Researcher: The target is a HicB-like antitoxin domain-containing protein from Peptostreptococcus: MKKVFTYPIVAREVEKDWIIYIPDFEMFGGVTQAKRTRDIRKMAADYIEVAIKELHESCESIPKASKIKDVKRDDSTDYRMYVSVEIDL

The starting nanobody, numbered sequentially, is: DVQLVESGGGLVQPGGSLRLSCAASGFRVLLFNMGWFRQAPGKEREFIGTIAGGGDSTWYAVSEKGRFTISRDNSKNTLYLQMNSLRPEDTAVYYCARPAGFDPELRYAYWGQGTLVTVSS

In silico complex, binder last:
């Protein structure tokens, strides 16, 4: 059954890479990265898909999505966005 | 409790190959950015490369281009470093590391004890 999951993420450029934070998955790691700005959404979506499939297979609860307004920014240059992924569970 | 244990170090001849392992417990290796580092005697700790959480995307230090490969086995919760074409300059203690989680400076907070690699005739 296909389901759509949407989570807020935070992207920060550190040196020549993008660090991608997925706050609702912090307890599982909740961090990935991308080399190019245009790959941020793809890398975040890949992380979310892998994490949700892992949790589902382990019969663990999938994190409830936060609202983007409630996601903390540590730096005014942080980029916040929603990322959606369709997952066949 | 988070724990990292490196193994697979030893004596190898120049031009040889070696695979290091990093057995992890207390967290899922698949879901973290994981890094490999090394420290030669009298030198600062040197970044080797990283593997991104949630995928197989890897990034390597320029000096290691083409000789080292990072991978993991989710079923064993284990990170690997495959090292080929070894040189005496690769002699060092090798460490795997995990970030604290939400660290904006990419600081690695959890480290193994290290495994010694000696490249010598």

Modeller: Every structure and effect described here is predicted by computation, and none is measured.

Researcher: Does G54Y/F102M, in CDR2 and CDR3, compromise binding relative to the start?

Modeller: Yes, severely: no reliable complex is predicted. Originally, G54 sits near target D46, Y47 and V50, while F102 rests against target Y21, P23 and E26. Tyrosine may crowd the helix, or the phenyl ring may be missed, but the swaps cannot be separated.

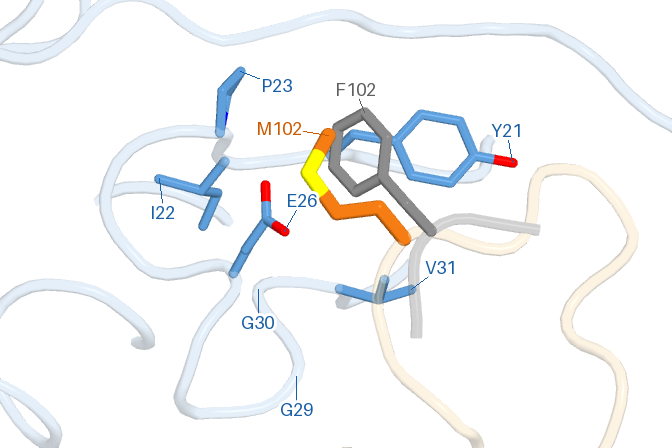
F102M near target Y21, P23 and E26, with the old side chain gray, the new one orange and target residues blue. Dashes in these pictures mark polar contacts in a single prediction; the text follows the consensus of the predictions, so the two can differ.

Researcher: Would R28H in CDR1 leave binding unaffected?

Modeller: No, predicted binding drops. Arginine forms salt bridges with target E54 and E60, whereas histidine offers them hydrogen bonds. This acidic patch probably prefers a full positive charge.

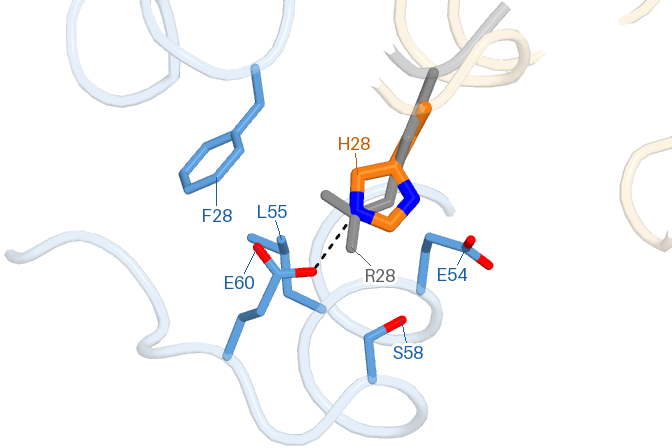
R28H beside target E54 and E60.

Researcher: Does binding rise after F32Y in CDR1?

Modeller: Yes, it is predicted to rise, making this variant the current lead. Both rings lie against target F28 and G29, so packing does not explain the gain, though the hydroxyl offers a way to hydrogen-bond.

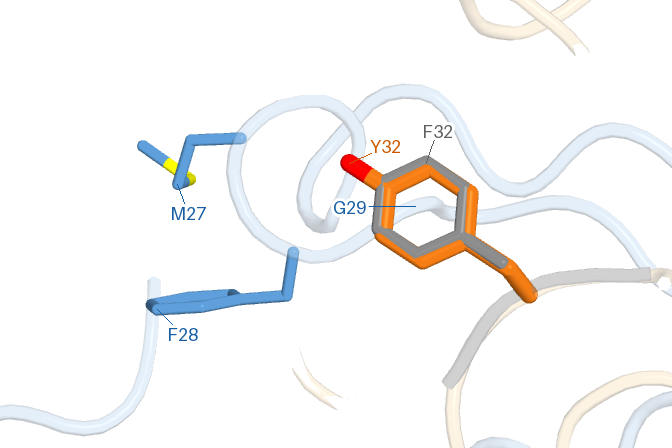
F32Y with target M27, F28 and G29.

Researcher: With A52S added in CDR2, is the complex more or less stable?

Modeller: Less stable, as modelled. Alanine grazes target T32, Q33 and M43, and serine only T32 and M43. Although binder P104 gains a backbone hydrogen bond to target Y21, an unpartnered hydroxyl may be costly here.

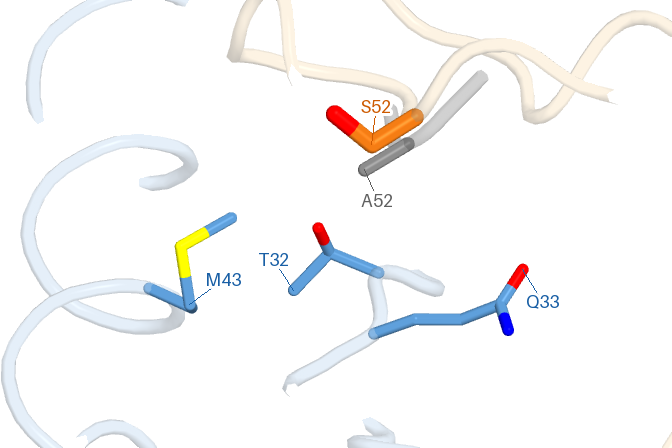
A52S near target T32, Q33 and M43.

Researcher: Does G53D in CDR2 compromise binding?

Modeller: Yes, predicted binding falls sharply. Glycine's backbone hydrogen-bonds to target T32, but the aspartate variant finds no convincing placement. A negative charge near target D46 may be the trouble.

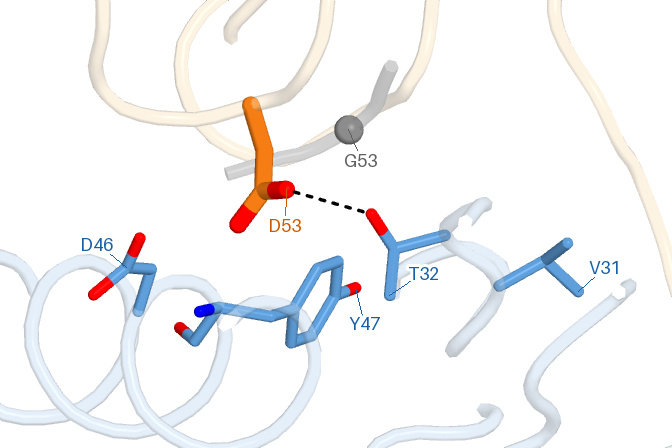
G53D with target T32, D46 and Y47.

Researcher: Is it true that L31P in CDR1 leaves binding unaffected?

Modeller: No, a large drop is predicted, with no dependable pose. Leucine nestles against target F28, Y47 and A51, and its backbone hydrogen-bonds to Y47. Proline likely sacrifices that packing and distorts the loop.

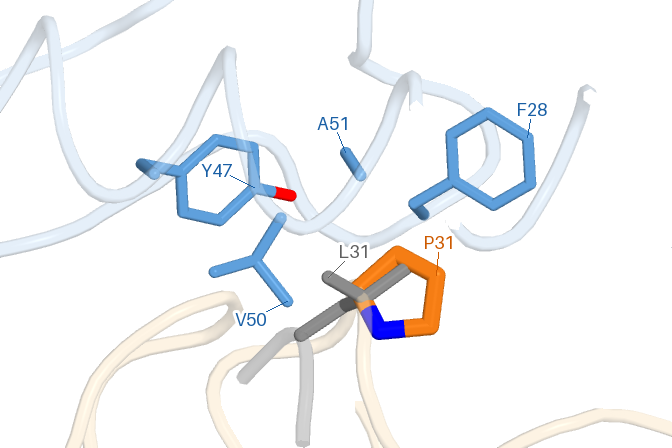
L31P among target F28, Y47 and A51.

Researcher: Tell me whether binding rises after N33T/S57D, in CDR1 and CDR2.

Modeller: No, it falls in the prediction. N33 touches target V31, T32 and Q33 and hydrogen-bonds to Q33. Threonine still touches Q33 but bonds to the V31 backbone. Meanwhile, D57 presses a charge against the target's hydrophobic M43, which serine only brushes. Either swap could be responsible.

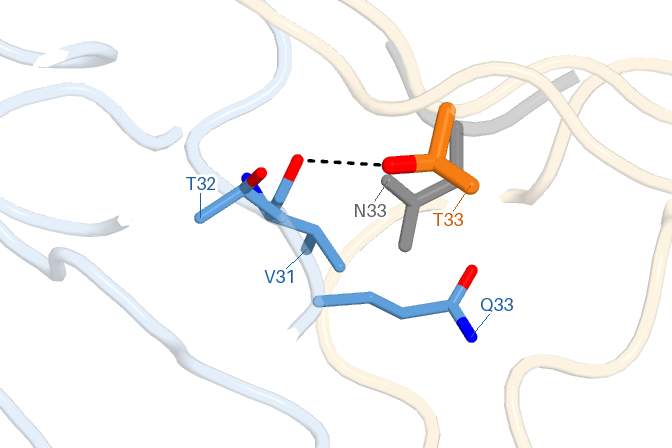
N33T beside target V31, T32 and Q33.

Researcher: Would G53Y make the complex more or less stable?

Modeller: Far less stable, by prediction. Where glycine has a backbone bond to target T32, tyrosine hydrogen-bonds to T32 and D46 and reaches Y47 and V50. But the binder shifts: its N33 loses target V31 and T32, and its W59 loses target K35. The ring seems too bulky.

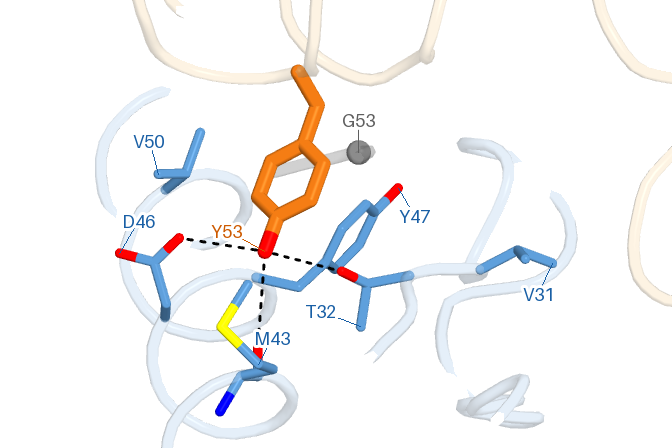
G53Y among target T32, D46, Y47 and V50.

Researcher: Does G53A compromise binding?

Modeller: No, it is a large predicted improvement and joins F32Y in the current lead. Alanine keeps the backbone bond and adds packing against target T32 and Y47, though binder N33 loses target V31. A methyl apparently fills a space unsuited to a ring or a carboxylate.

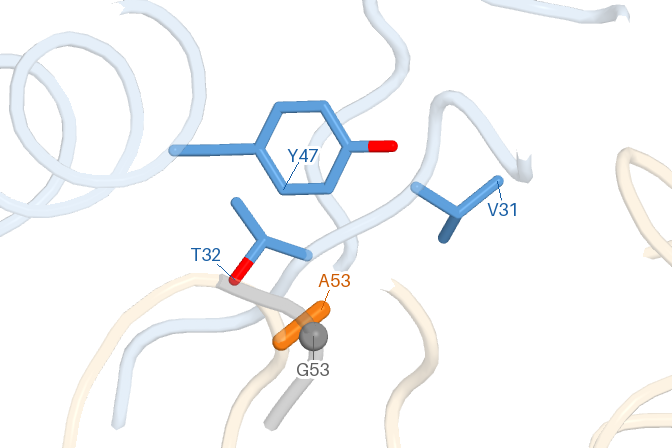
G53A with target V31, T32 and Y47.

Researcher: Would T50S in CDR2 leave binding unaffected?

Modeller: No, binding is expected to drop. Threonine hydrogen-bonds to target Q33, which serine merely skims. Threonine's methyl may hold the hydroxyl in position.

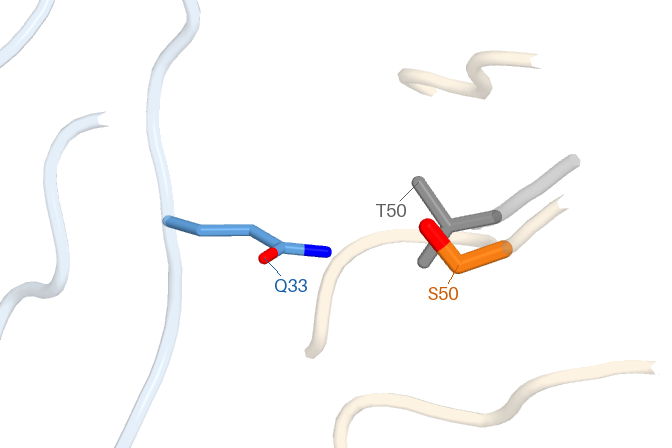
T50S beside target Q33.

Researcher: Does binding rise after T50P?

Modeller: No, computed binding falls steeply. Proline touches target Q33 without the hydrogen bond, and binder S57 loses its contact with target M43. Besides removing the hydroxyl, proline may strain the backbone.

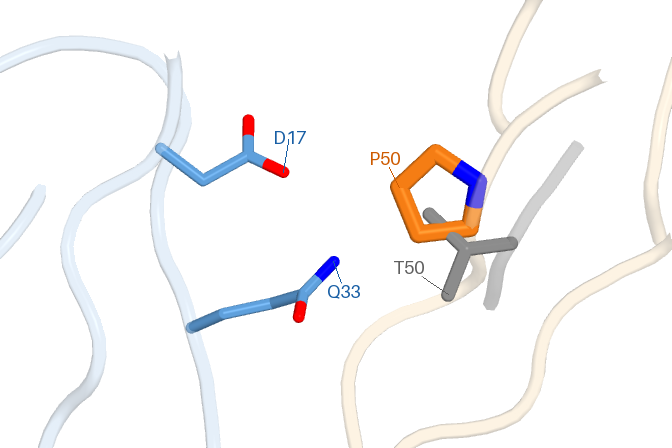
T50P with target D17 and Q33.

Researcher: With N33I in CDR1, is the complex more or less stable?

Modeller: About equally stable in the model, so the current lead keeps asparagine. Isoleucine gives up a hydrogen bond to the target's T32 backbone but touches V31 as well as T32 and Q33, while binder S57 loses target M43. The added nonpolar contact may offset the losses.

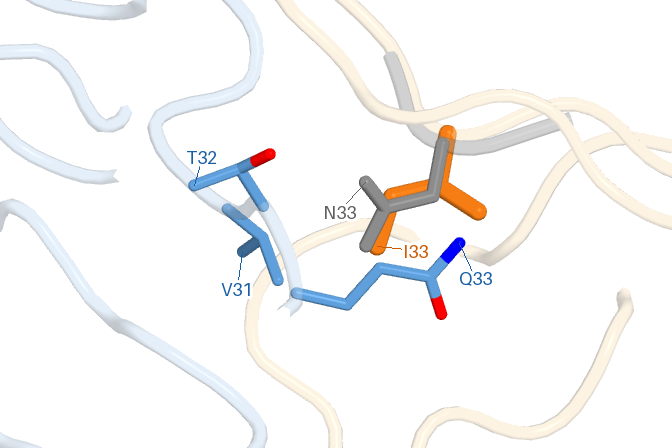
N33I along target V31, T32 and Q33.

Researcher: Does F102H in CDR3 compromise binding?

Modeller: Yes, heavily, and the predicted placement becomes uncertain. Phenylalanine sits among target Y21, P23, E26, G30 and V31. This largely nonpolar site probably suits a smaller, more polar ring poorly.

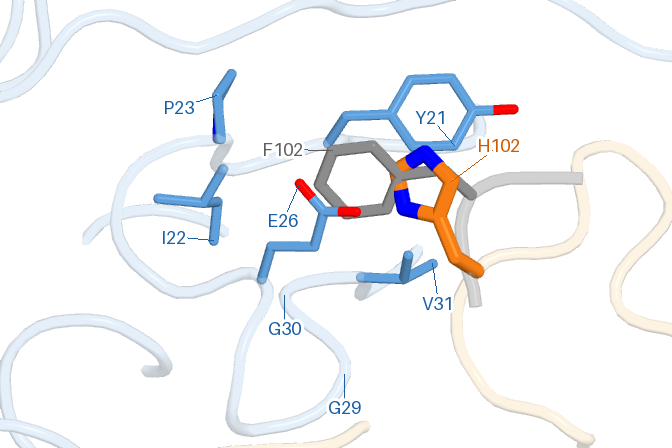
F102H among target Y21, P23, E26, G30 and V31.

Researcher: Is binding unaffected by R107D, also in CDR3?

Modeller: No, it is predicted to drop greatly. Arginine forms a salt bridge with target D17, leans on I19 and hydrogen-bonds to Q33. Aspartate holds no lasting contact, plausibly because D17 repels it. The binder moves, separating its L31 from target Y47 and breaking its R28 bridge to target E60, despite new contacts with target F28, G29 and L55.

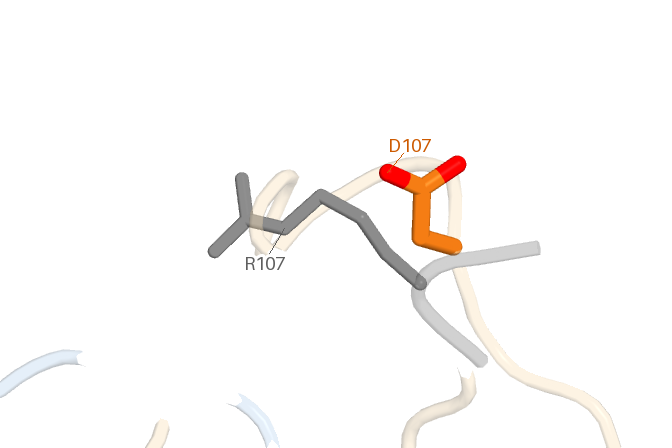
R107D, with the old binder laid onto the new pose.

Researcher: Tell me whether binding rises after W59Y in CDR2.

Modeller: No, modelled binding falls. Tryptophan spans target D17, Q33, A34 and K35, while tyrosine covers only Q33 and K35. The broader ring seems to fit this surface better.

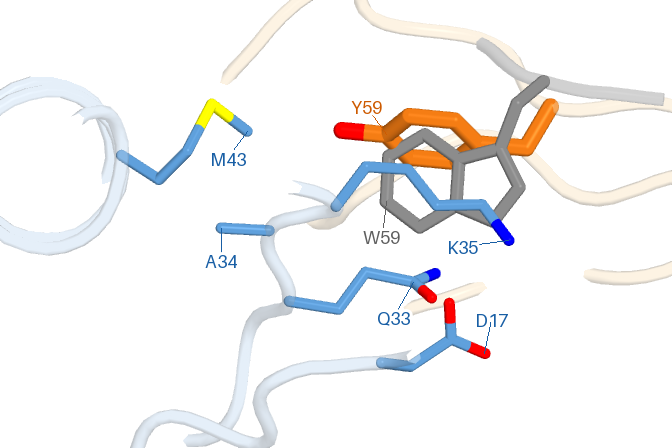
W59Y with target D17, Q33, A34 and K35.

Researcher: Would G54N/F102R make the complex more or less stable?

Modeller: Far less stable, with no trustworthy arrangement predicted. Asparagine adds bulk where glycine skirts target D46, Y47 and V50, and arginine brings charge to phenylalanine's mostly nonpolar site. F102H suggests that losing the phenyl ring could suffice, but no variant isolates binder position 54.

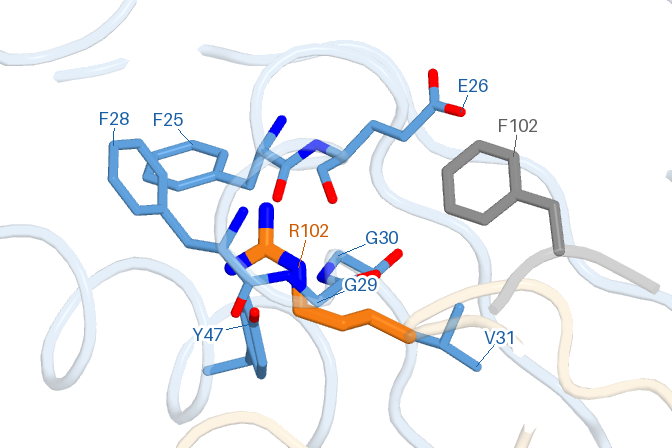
F102R laid onto the earlier design's pose, near target E26, F28, V31 and Y47.

Researcher: Does L30I/G55S, in CDR1 and CDR2, compromise binding?

Modeller: No, predicted binding improves, and both swaps enter the current lead. Leucine contacts target V50, and isoleucine adds E54. Serine lightly meets target M43, where glycine has no consistent partner. Binder L31 also gains target V50, and framework N74 hydrogen-bonds to target E54. A snugger fit along the helix is plausible, though neither swap can take the credit alone.

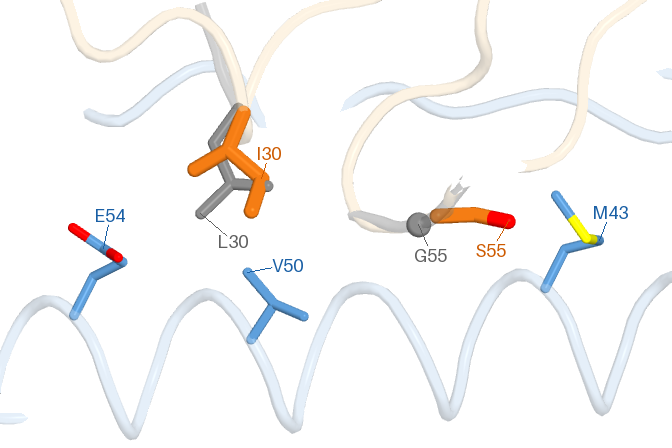
L30I/G55S with target M43, V50 and E54.

Researcher: Would I30Y leave binding unaffected?

Modeller: No, a steep drop is predicted. Tyrosine keeps target V50 but loses E54. Binder L31 loses target V50, and hydrogen bonds vanish from binder N74 to target E54 and from binder Y32 to the target's G29 backbone. The larger ring probably unsettles its neighbours.

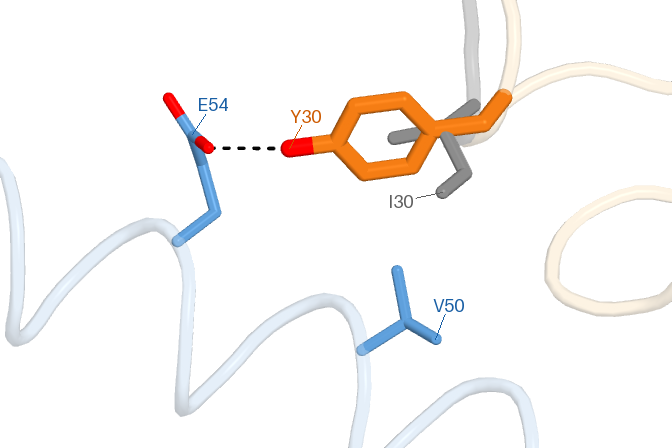
I30Y beside target V50 and E54.

Researcher: Which variant ranks highest overall?

Modeller: The one carrying L30I/F32Y/G53A/G55S, which has a confidently modelled interface and is predicted to bind far better than the start: DVQLVESGGGLVQPGGSLRLSCAASGFRVILYNMGWFRQAPGKEREFIGTIAAGSDSTWYAVSEKGRFTISRDNSKNTLYLQMNSLRPEDTAVYYCARPAGFDPELRYAYWGQGTLVTVSS

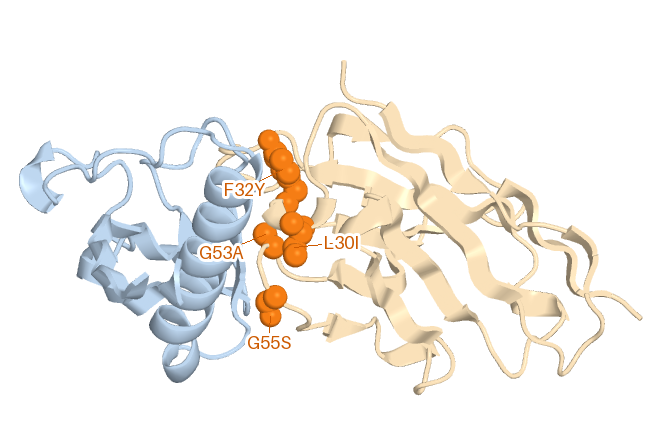
The whole final complex, with the target pale blue, the binder pale orange and side chains that differ from the start as orange spheres.

Researcher: What does this target want from a binder?

Modeller: In CDR1, the predictions favor a positive charge at 28 for target E54 and E60, aliphatic side chains at 30 and 31 against the helix, and tyrosine at 32 for target F28 and G29. Binder position 33 accepts asparagine or isoleucine.

In CDR2, they favor threonine at 50 to hydrogen-bond with target Q33, alanine at 52, a methyl at 53 against target T32 and Y47, and tryptophan at 59 across target Q33 to K35. Serine at binder position 55 is supported only alongside I30. In CDR3, they favor phenylalanine at 102 and arginine over aspartate at 107, although R107 is not among the final model's main contacts.

They argue against giving the binder proline at 31 or 50, tyrosine at 30 or 53, aspartate at 53 or 107, or a polar replacement for F102.